# A nanobody against a cyanobacterial HNH endonuclease

An aspartate projects from a helix of this HNH endonuclease from Cyanophyceae, offering a negative charge beside a stretch of hydrophobic side chains. The binder facing it is a 118-residue nanobody. All structures and binding outcomes described here are computed, with none measured.

Target sequence, possibly one domain of the protein: MPMQRERYPDDWDAIALQIKTEAGWKCQECGRECRRSGETLSDFIDRVVTETPSQLLDEIIDKPARFILTVAHLNHIPEDCRRENLKALCSVCHCRYDLKAMARKKRLKREYHGQQRLFDLDN

Starting nanobody: QVQLQESGGGLVQPGGSLRLSCIASGRTSSIYILGWFRQVPGKERTFVSGIRWSDGSPYYVNSVKGRFTISRDRAKNTVYLQMNSLKPEDTAVYYCAAIVLYPLKLYWGQGTQVTVSS

Predicted starting complex, target first:
Amino acid sequence: MPMQRERYPDDWDAIALQIKTEAGWKCQECGRECRRSGETLSDFIDRVVTETPSQLLDEIIDKPARFILTVAHLNHIPEDCRRENLKALCSVCHCRYDLKAMARKKRLKREYHGQQRLFDLDN
Amino acid sequence: QVQLQESGGGLVQPGGSLRLSCIASGRTSSIYILGWFRQVPGKERTFVSGIRWSDGSPYYVNSVKGRFTISRDRAKNTVYLQMNSLKPEDTAVYYCAAIVLYPLKLYWGQGTQVTVSS
């Protein structure tokens, strides 16, 4: 699905950069170091290599998208950019957070439609 | 492909010195960082020291700063690790490692044992 950029404020990129910077370019859920804005993968390796075990360095090399920091809207409403609604998450933790929300929404939909069928049976 | 061959490990007493060498061969023009990791049994390999090949900038983990010195001979594609003031906690298998570009990949040598014991 294409991103609905029109639902984001005009200054979203500046808001997101501020949230990521305040998080120290680390995921606020799992703590992993993430690439900074404009940082190439090699520059990122330069910055973290001294503190990165070999297994994590392999992951940086093989799956670099896992080390991109994003900003999640906790209530999933892009227009709601209050500070308490924004969290800096690596792509892995952000995806996991969204999948949990999608599963909850799908379950609630099934329960609602079940209730509707019960009401319809009285007719 | 890059091949890495280490040498220079051995047994020394605490406070002693060793010099490790690693020669890189093959497609060495793509080397970005050449250096050393170490591993103790039951733990993963951790960074020790390395050189960014483009400008010779050295990197050190904090625990070895002031005791270990990394250097290079660009003509021989060789990196050296001078290890001074060795401690028992420096005991490990030391692996030469190369981070190369295009594509980004990590290569390892076979390892050389360093043992610091009285």

Numbering runs sequentially along each chain and follows no antibody scheme. The aspartate is the target's Asp46. In the starting model, the binder's Arg52 forms a salt bridge with it, while Tyr32 and Tyr59 supply hydrogen bonds. Leu104 and Leu106 in CDR3 cover the target's Leu41, Ile45, Leu57 and Ile61, and the framework meets the target from Val49 to Leu57.

Each mutant carries one substitution in the running best, which is initially the starting nanobody.

## 1. Leucine in place of Arg52

With leucine in place of Arg52 in CDR2, predicted binding goes down. Arginine pairs with the target's Asp46, whereas leucine offers neither charge nor a hydrogen-bond donor. The mutant has no reliable placement on the target, plausibly because that pairing helps anchor it.

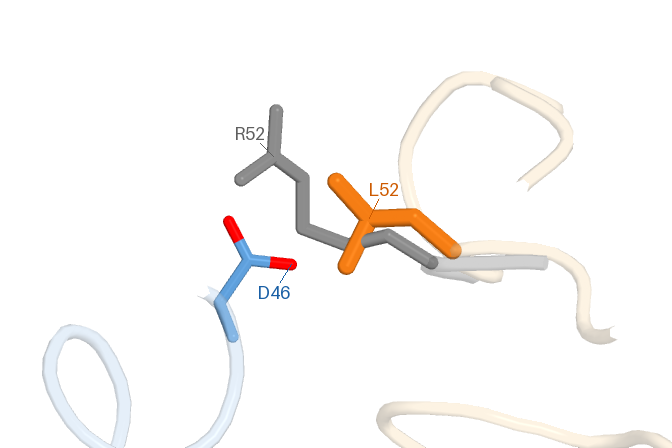
Leucine in place of Arg52 near Asp46, with the old side chain gray, the new one orange and target residues blue. The close-ups each come from a single predicted structure, whose polar contacts are dashed; a bond that most other predictions lack is treated as absent in the text.

## 2. Valine in place of Ile33

The mutant with valine in place of Ile33 in CDR1 is predicted to bind worse. Isoleucine only grazes the target's Asp46, yet shortening it by one carbon leaves the complex uncertain. So faint a contact does not explain the loss.

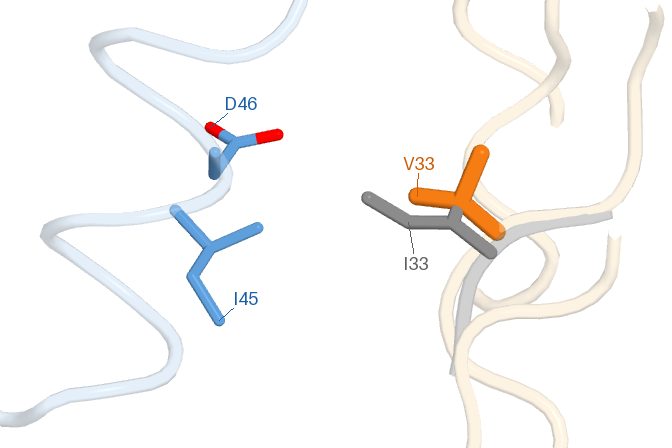
Valine in place of Ile33, with the target's Ile45 and Asp46.

## 3. Glutamate in place of Tyr32

For glutamate in place of Tyr32 in CDR1, the computed verdict is greatly weakened binding. Tyrosine rests against the target's Ser42 and Asp46 and hydrogen-bonds to the latter. The mutant finds no dependable binding position. Losing the ring probably hurts, and an acid near the target's Asp43 and Asp46 may add repulsion.

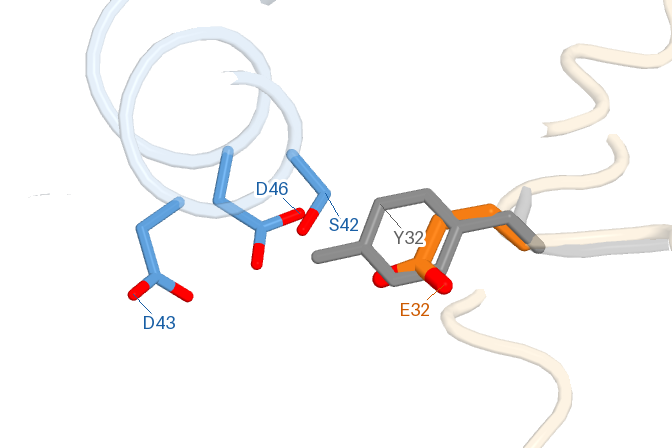
Glutamate in place of Tyr32, overlaid on the earlier pose beside the target's Ser42, Asp43 and Asp46.

## 4. Phenylalanine in place of Leu106

In this model, phenylalanine in place of Leu106 in CDR3 appears to leave the binder far worse at binding. Leucine lies against the target's Leu57, while the mutant cannot be placed with confidence. Both side chains are hydrophobic, so size or shape is the likely problem.

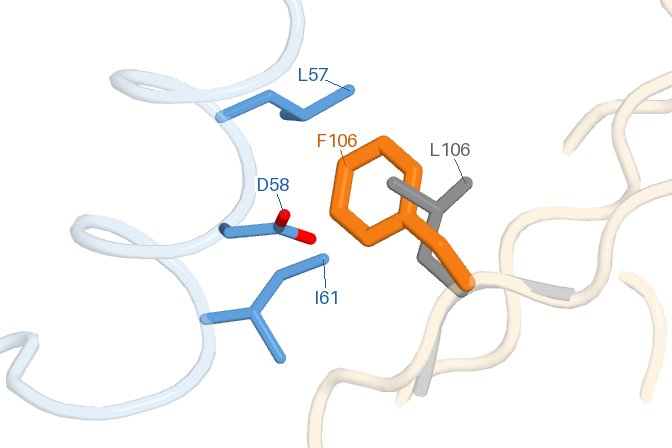
Phenylalanine in place of Leu106, overlaid on the earlier pose beside the target's Leu57, Asp58 and Ile61.

## 5. Leucine in place of Ile33

For leucine in place of Ile33, predicted binding holds about steady. The faint touch on the target's Asp46 disappears, as does the hydrogen bond from the binder's Tyr59 to that residue. Since leucine keeps isoleucine's volume and valine does not, bulk may matter more here than direct contact. The running best keeps isoleucine.

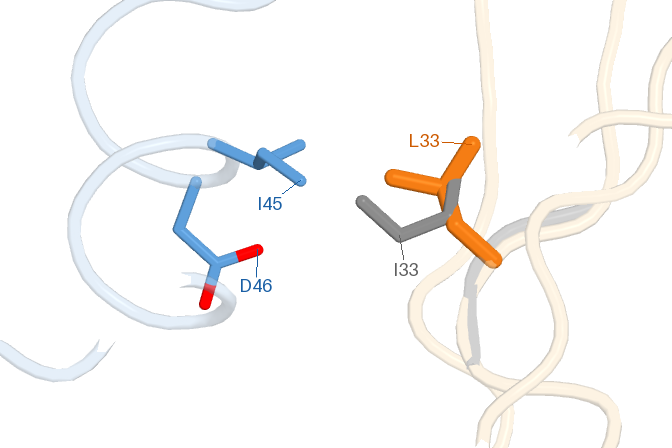
Leucine in place of Ile33, with the target's Ile45 and Asp46.

## 6. Phenylalanine in place of Leu104

Here the substitution is phenylalanine in place of Leu104 in CDR3, and predicted binding is enhanced. Leucine touches the target's Leu41, Ile45 and Ile61, while phenylalanine keeps the first two and gives up Ile61. A broad ring may cover those helix side chains more snugly, though the contacts alone do not establish why it helps. This mutant becomes the running best.

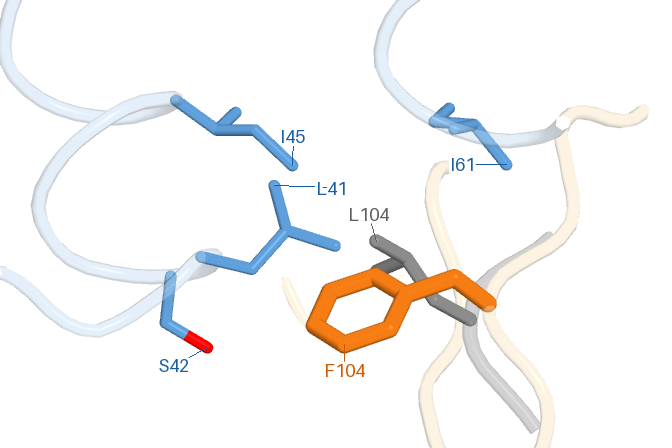
Phenylalanine in place of Leu104, with the target's Leu41, Ser42, Ile45 and Ile61.

## 7. Arginine in place of Leu106

If arginine goes in place of Leu106, binding is expected to drop sharply. A compact hydrophobic partner for the target's Leu57 becomes long and charged, and no trustworthy complex emerges. The target's nearby Asp58 and Glu59 apparently cannot compensate.

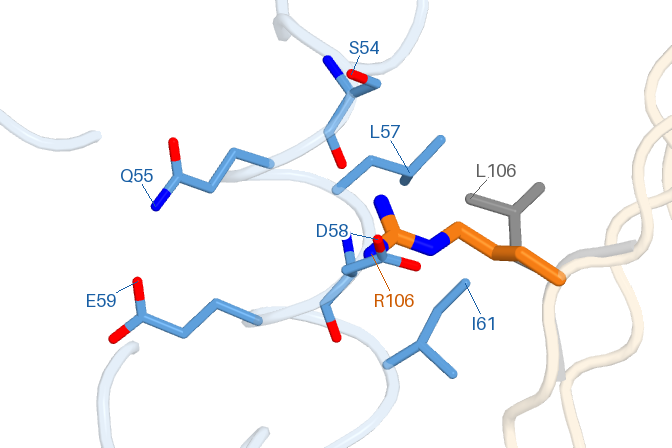
Arginine in place of Leu106, overlaid on the earlier pose near the target's Leu57, Asp58, Glu59 and Ile61.

## 8. Methionine in place of Ile99

The mutant with methionine in place of Ile99 in CDR3 is predicted to bind far worse. Isoleucine contacts the target's Leu57, and methionine meets Ile45 instead. This exchange hardly explains so large a loss, although a flexible, unbranched chain may brace the loop less well.

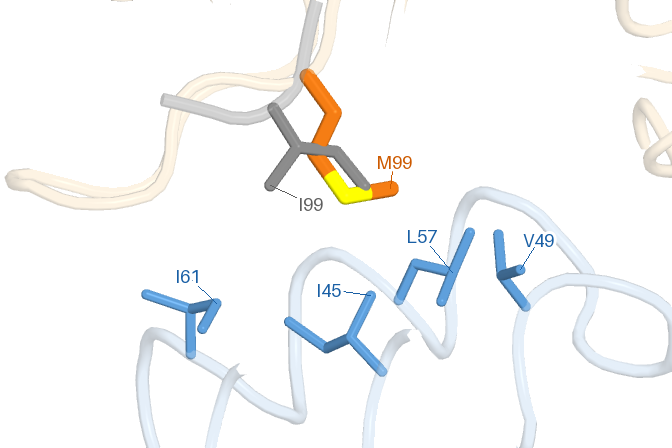
Methionine in place of Ile99, with the target's Ile45, Val49, Leu57 and Ile61.

## 9. Glutamate in place of Arg52

For glutamate in place of Arg52, the computed verdict is much weaker binding. The salt-bridge partner of the target's Asp46 now carries the same charge as the aspartate, and the binder's position becomes uncertain. Repulsion could explain why this loss exceeds the one with leucine.

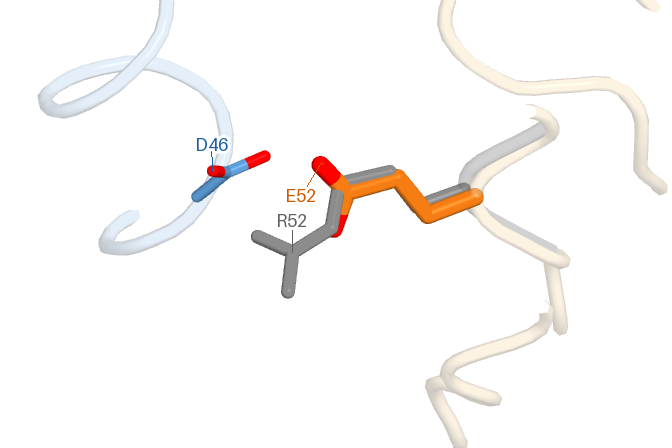
Glutamate in place of Arg52, overlaid on the earlier pose beside the target's Asp46.

## 10. Serine in place of Tyr32

In this model, serine in place of Tyr32 appears to make binding far worse, and no convincing complex forms. Serine keeps a hydroxyl but lacks the ring that spans the target's Ser42 and Asp46. Since it is neutral, charge is probably only part of the story at this position.

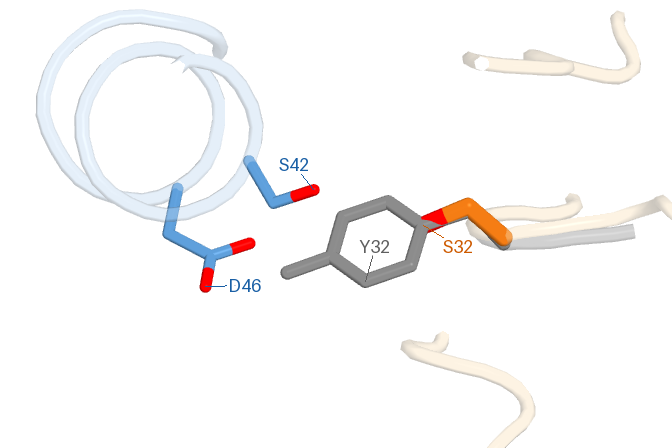
Serine in place of Tyr32, overlaid on the earlier pose beside the target's Ser42 and Asp46.

## 11. Arginine in place of Tyr59

For arginine in place of Tyr59 in CDR2, predicted binding is higher. Tyrosine hydrogen-bonds to the target's Asp46 and leans on both it and Thr50. Arginine keeps the Thr50 contact and forms a salt bridge with Asp46, joining the binder's Arg52 there.

Elsewhere in the binder, Ile33 settles against the aspartate and Tyr32 loses its hydrogen bond to it. The added charge pairing plausibly outweighs that loss. The running best now carries Phe104 and Arg59.

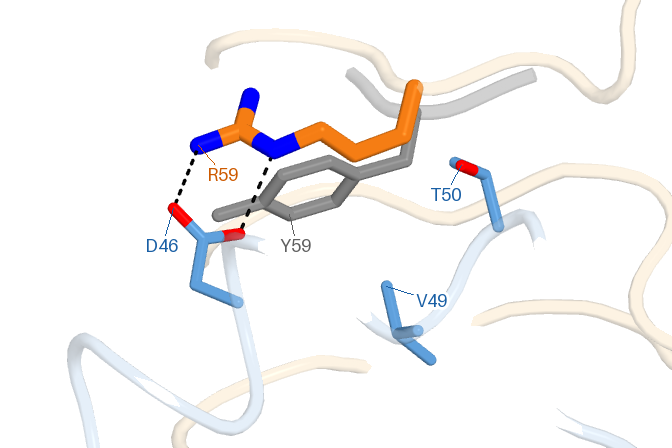
Arginine in place of Tyr59, with the target's Asp46, Val49 and Thr50.

## 12. Valine in place of Ser57

Here valine is examined in place of the binder's Ser57 in CDR2, and predicted binding is diminished. Neither side chain makes lasting contact with the target, and the binder's Arg59 even gains a hydrogen bond to the target's backbone at Asp46. The contacts leave the loss unexplained.

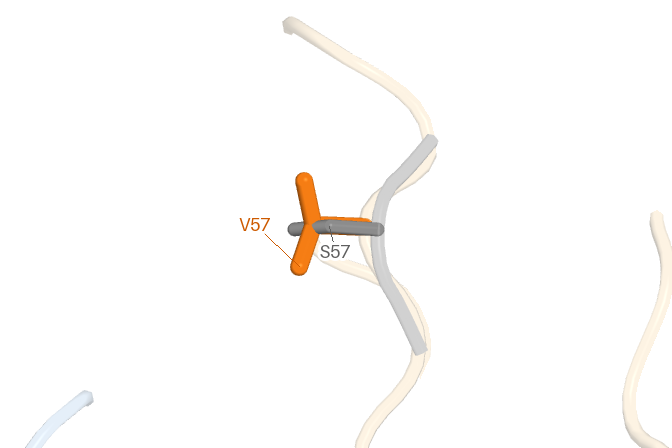
Valine in place of Ser57, with no target residue near enough to be drawn.

## 13. Aspartate in place of Leu106

With aspartate in place of Leu106, expected binding falls steeply, and the model cannot settle on a complex. Aspartate is a poor partner for the target's Leu57 and brings an acid close to its Asp58. Alongside phenylalanine and arginine, this suggests that the position needs leucine's shape as well as its hydrophobicity.

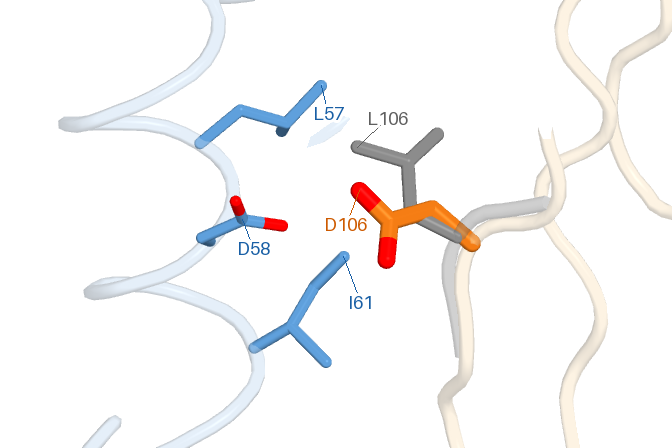
Aspartate in place of Leu106, overlaid on the earlier pose beside the target's Leu57, Asp58 and Ile61.

## 14. Lysine in place of Tyr32

The mutant with lysine in place of Tyr32 is predicted to bind worse. In the running best, tyrosine lies against the target's Ser42 and Asp46 and hydrogen-bonds to the Ser42 backbone. Lysine still touches and hydrogen-bonds to Ser42, and it adds a salt bridge with Asp46. However, packing against the aspartate is lost both here and at the binder's Ile33. With two arginines already present, a third positive charge may be worth less than the ring.

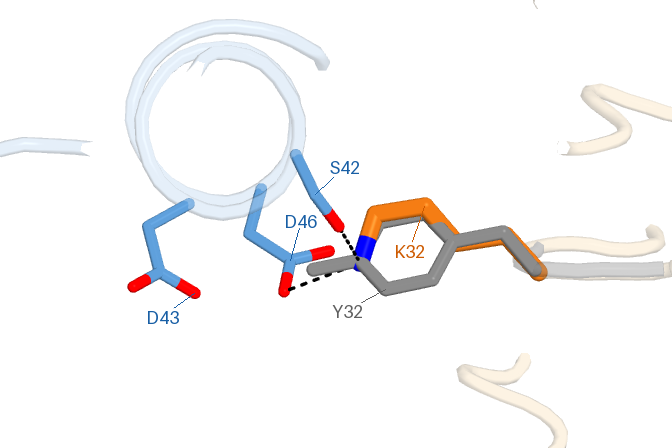
Lysine in place of Tyr32, with the target's Ser42, Asp43 and Asp46.

## 15. Glutamate in place of Lys105

For glutamate in place of Lys105 in CDR3, the computed verdict is severely weakened binding. Lysine only brushes the target's Ile61, yet the mutant has no reliable placement. That contact cannot account for the result, though reversing a charge near an acid-rich surface might.

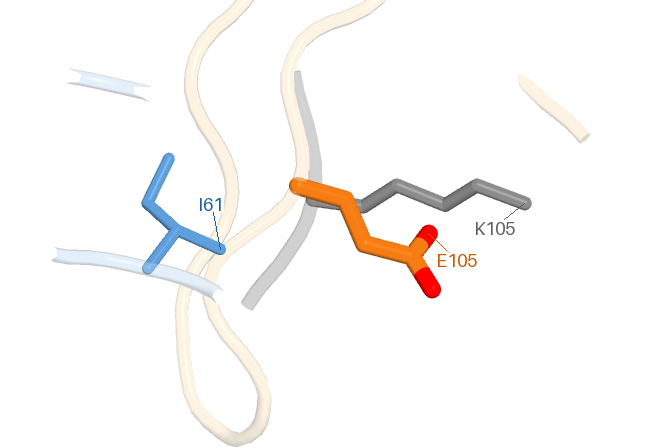
Glutamate in place of Lys105, overlaid on the earlier pose beside the target's Ile61.

## 16. Threonine in place of Tyr32

In this model, threonine in place of Tyr32 appears to leave binding worse. It hydrogen-bonds to the target's Ser42 but loses tyrosine's packing on Ser42 and Asp46. A new salt bridge between the binder's Arg52 and the target's Asp43 does not make up the difference. Every replacement tried here lacks the ring, which points to its broad surface as the valuable feature.

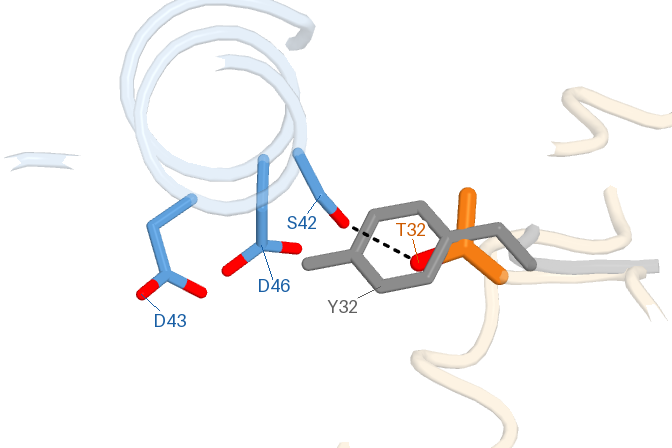
Threonine in place of Tyr32, with the target's Ser42, Asp43 and Asp46.

## 17. Methionine in place of Ile99, with Arg59 present

For methionine in place of Ile99, now in a background containing Arg59, predicted binding is far lower. This time both side chains contact the target's Ile45, and the binder's Phe104 and Leu106 gain contact with its Ile61. The contacts again fail to explain the loss, but its recurrence supports a need for isoleucine's branched shape.

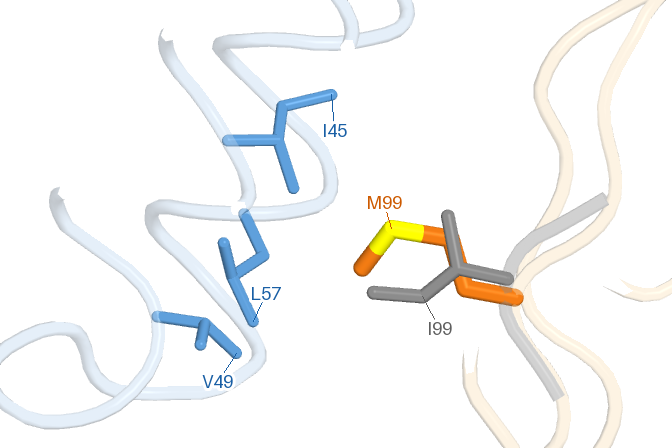
Methionine in place of Ile99, with the target's Ile45, Val49 and Leu57.

## 18. Proline in place of Arg52

Here proline is examined in place of Arg52, and predicted binding is greatly diminished. The salt bridge with the target's Asp46 dwindles to a faint touch, and the binder's Ile33 no longer rests on the aspartate. Proline may also distort CDR2. Evidently Arg59 cannot rescue this substitution.

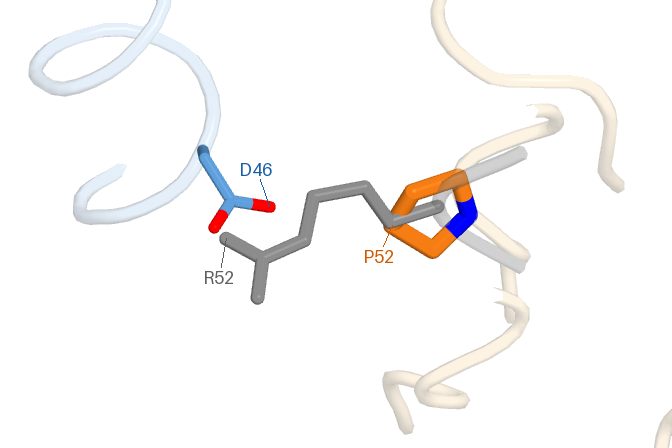
Proline in place of Arg52, with the target's Asp46.

## The resulting design

The best design is mutant 11, with phenylalanine in place of Leu104 and arginine in place of Tyr59. It is predicted to bind far better than the starting nanobody, although confidence in its modelled interface is only moderate.

Final sequence: QVQLQESGGGLVQPGGSLRLSCIASGRTSSIYILGWFRQVPGKERTFVSGIRWSDGSPRYVNSVKGRFTISRDRAKNTVYLQMNSLKPEDTAVYYCAAIVLYPFKLYWGQGTQVTVSS

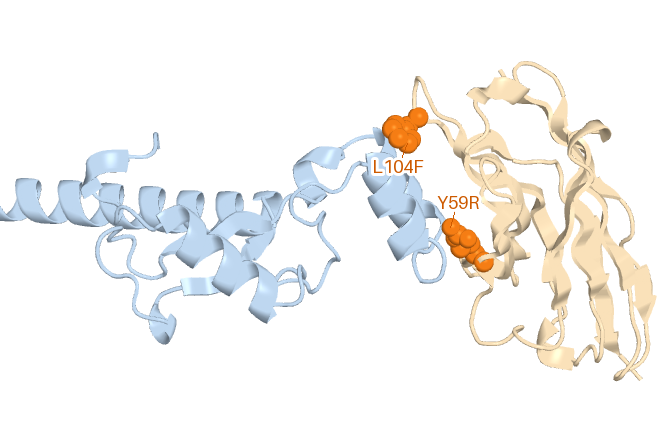
The final complex, with the target pale blue, the binder pale orange and the substituted side chains as orange spheres.

## What this target wants

Around the target's Asp46, the predictions favor arginines at binder positions 52 and 59, both forming salt bridges. They also favor Tyr32, whose ring spans the target's Ser42 and Asp46 and does better than an extra positive charge. Position 33 seems to need the bulk of isoleucine or leucine.

On the hydrophobic face, they favor a particular shape at each CDR3 position: phenylalanine at 104 over the target's Leu41, Ser42 and Ile45, isoleucine at 99 against Ile45, and leucine at 106 against Leu57.

The framework completes the modelled interface, although no substitution tests it. The binder's Phe37 meets the target's Leu57, Phe47 covers Val49 and Thr50, Glu44 meets Pro53 and Gln55, and Trp108 and the backbone of Arg45 engage Ser54.

The predictions argue against acids at binder positions 32, 52, 105 and 106, small side chains at 32, leucine or proline at 52, valine at 33 or 57, methionine at 99, and phenylalanine or arginine at 106. They favor matching the shape of the site as well as its charge, since several mutants gain contacts and still lose predicted binding.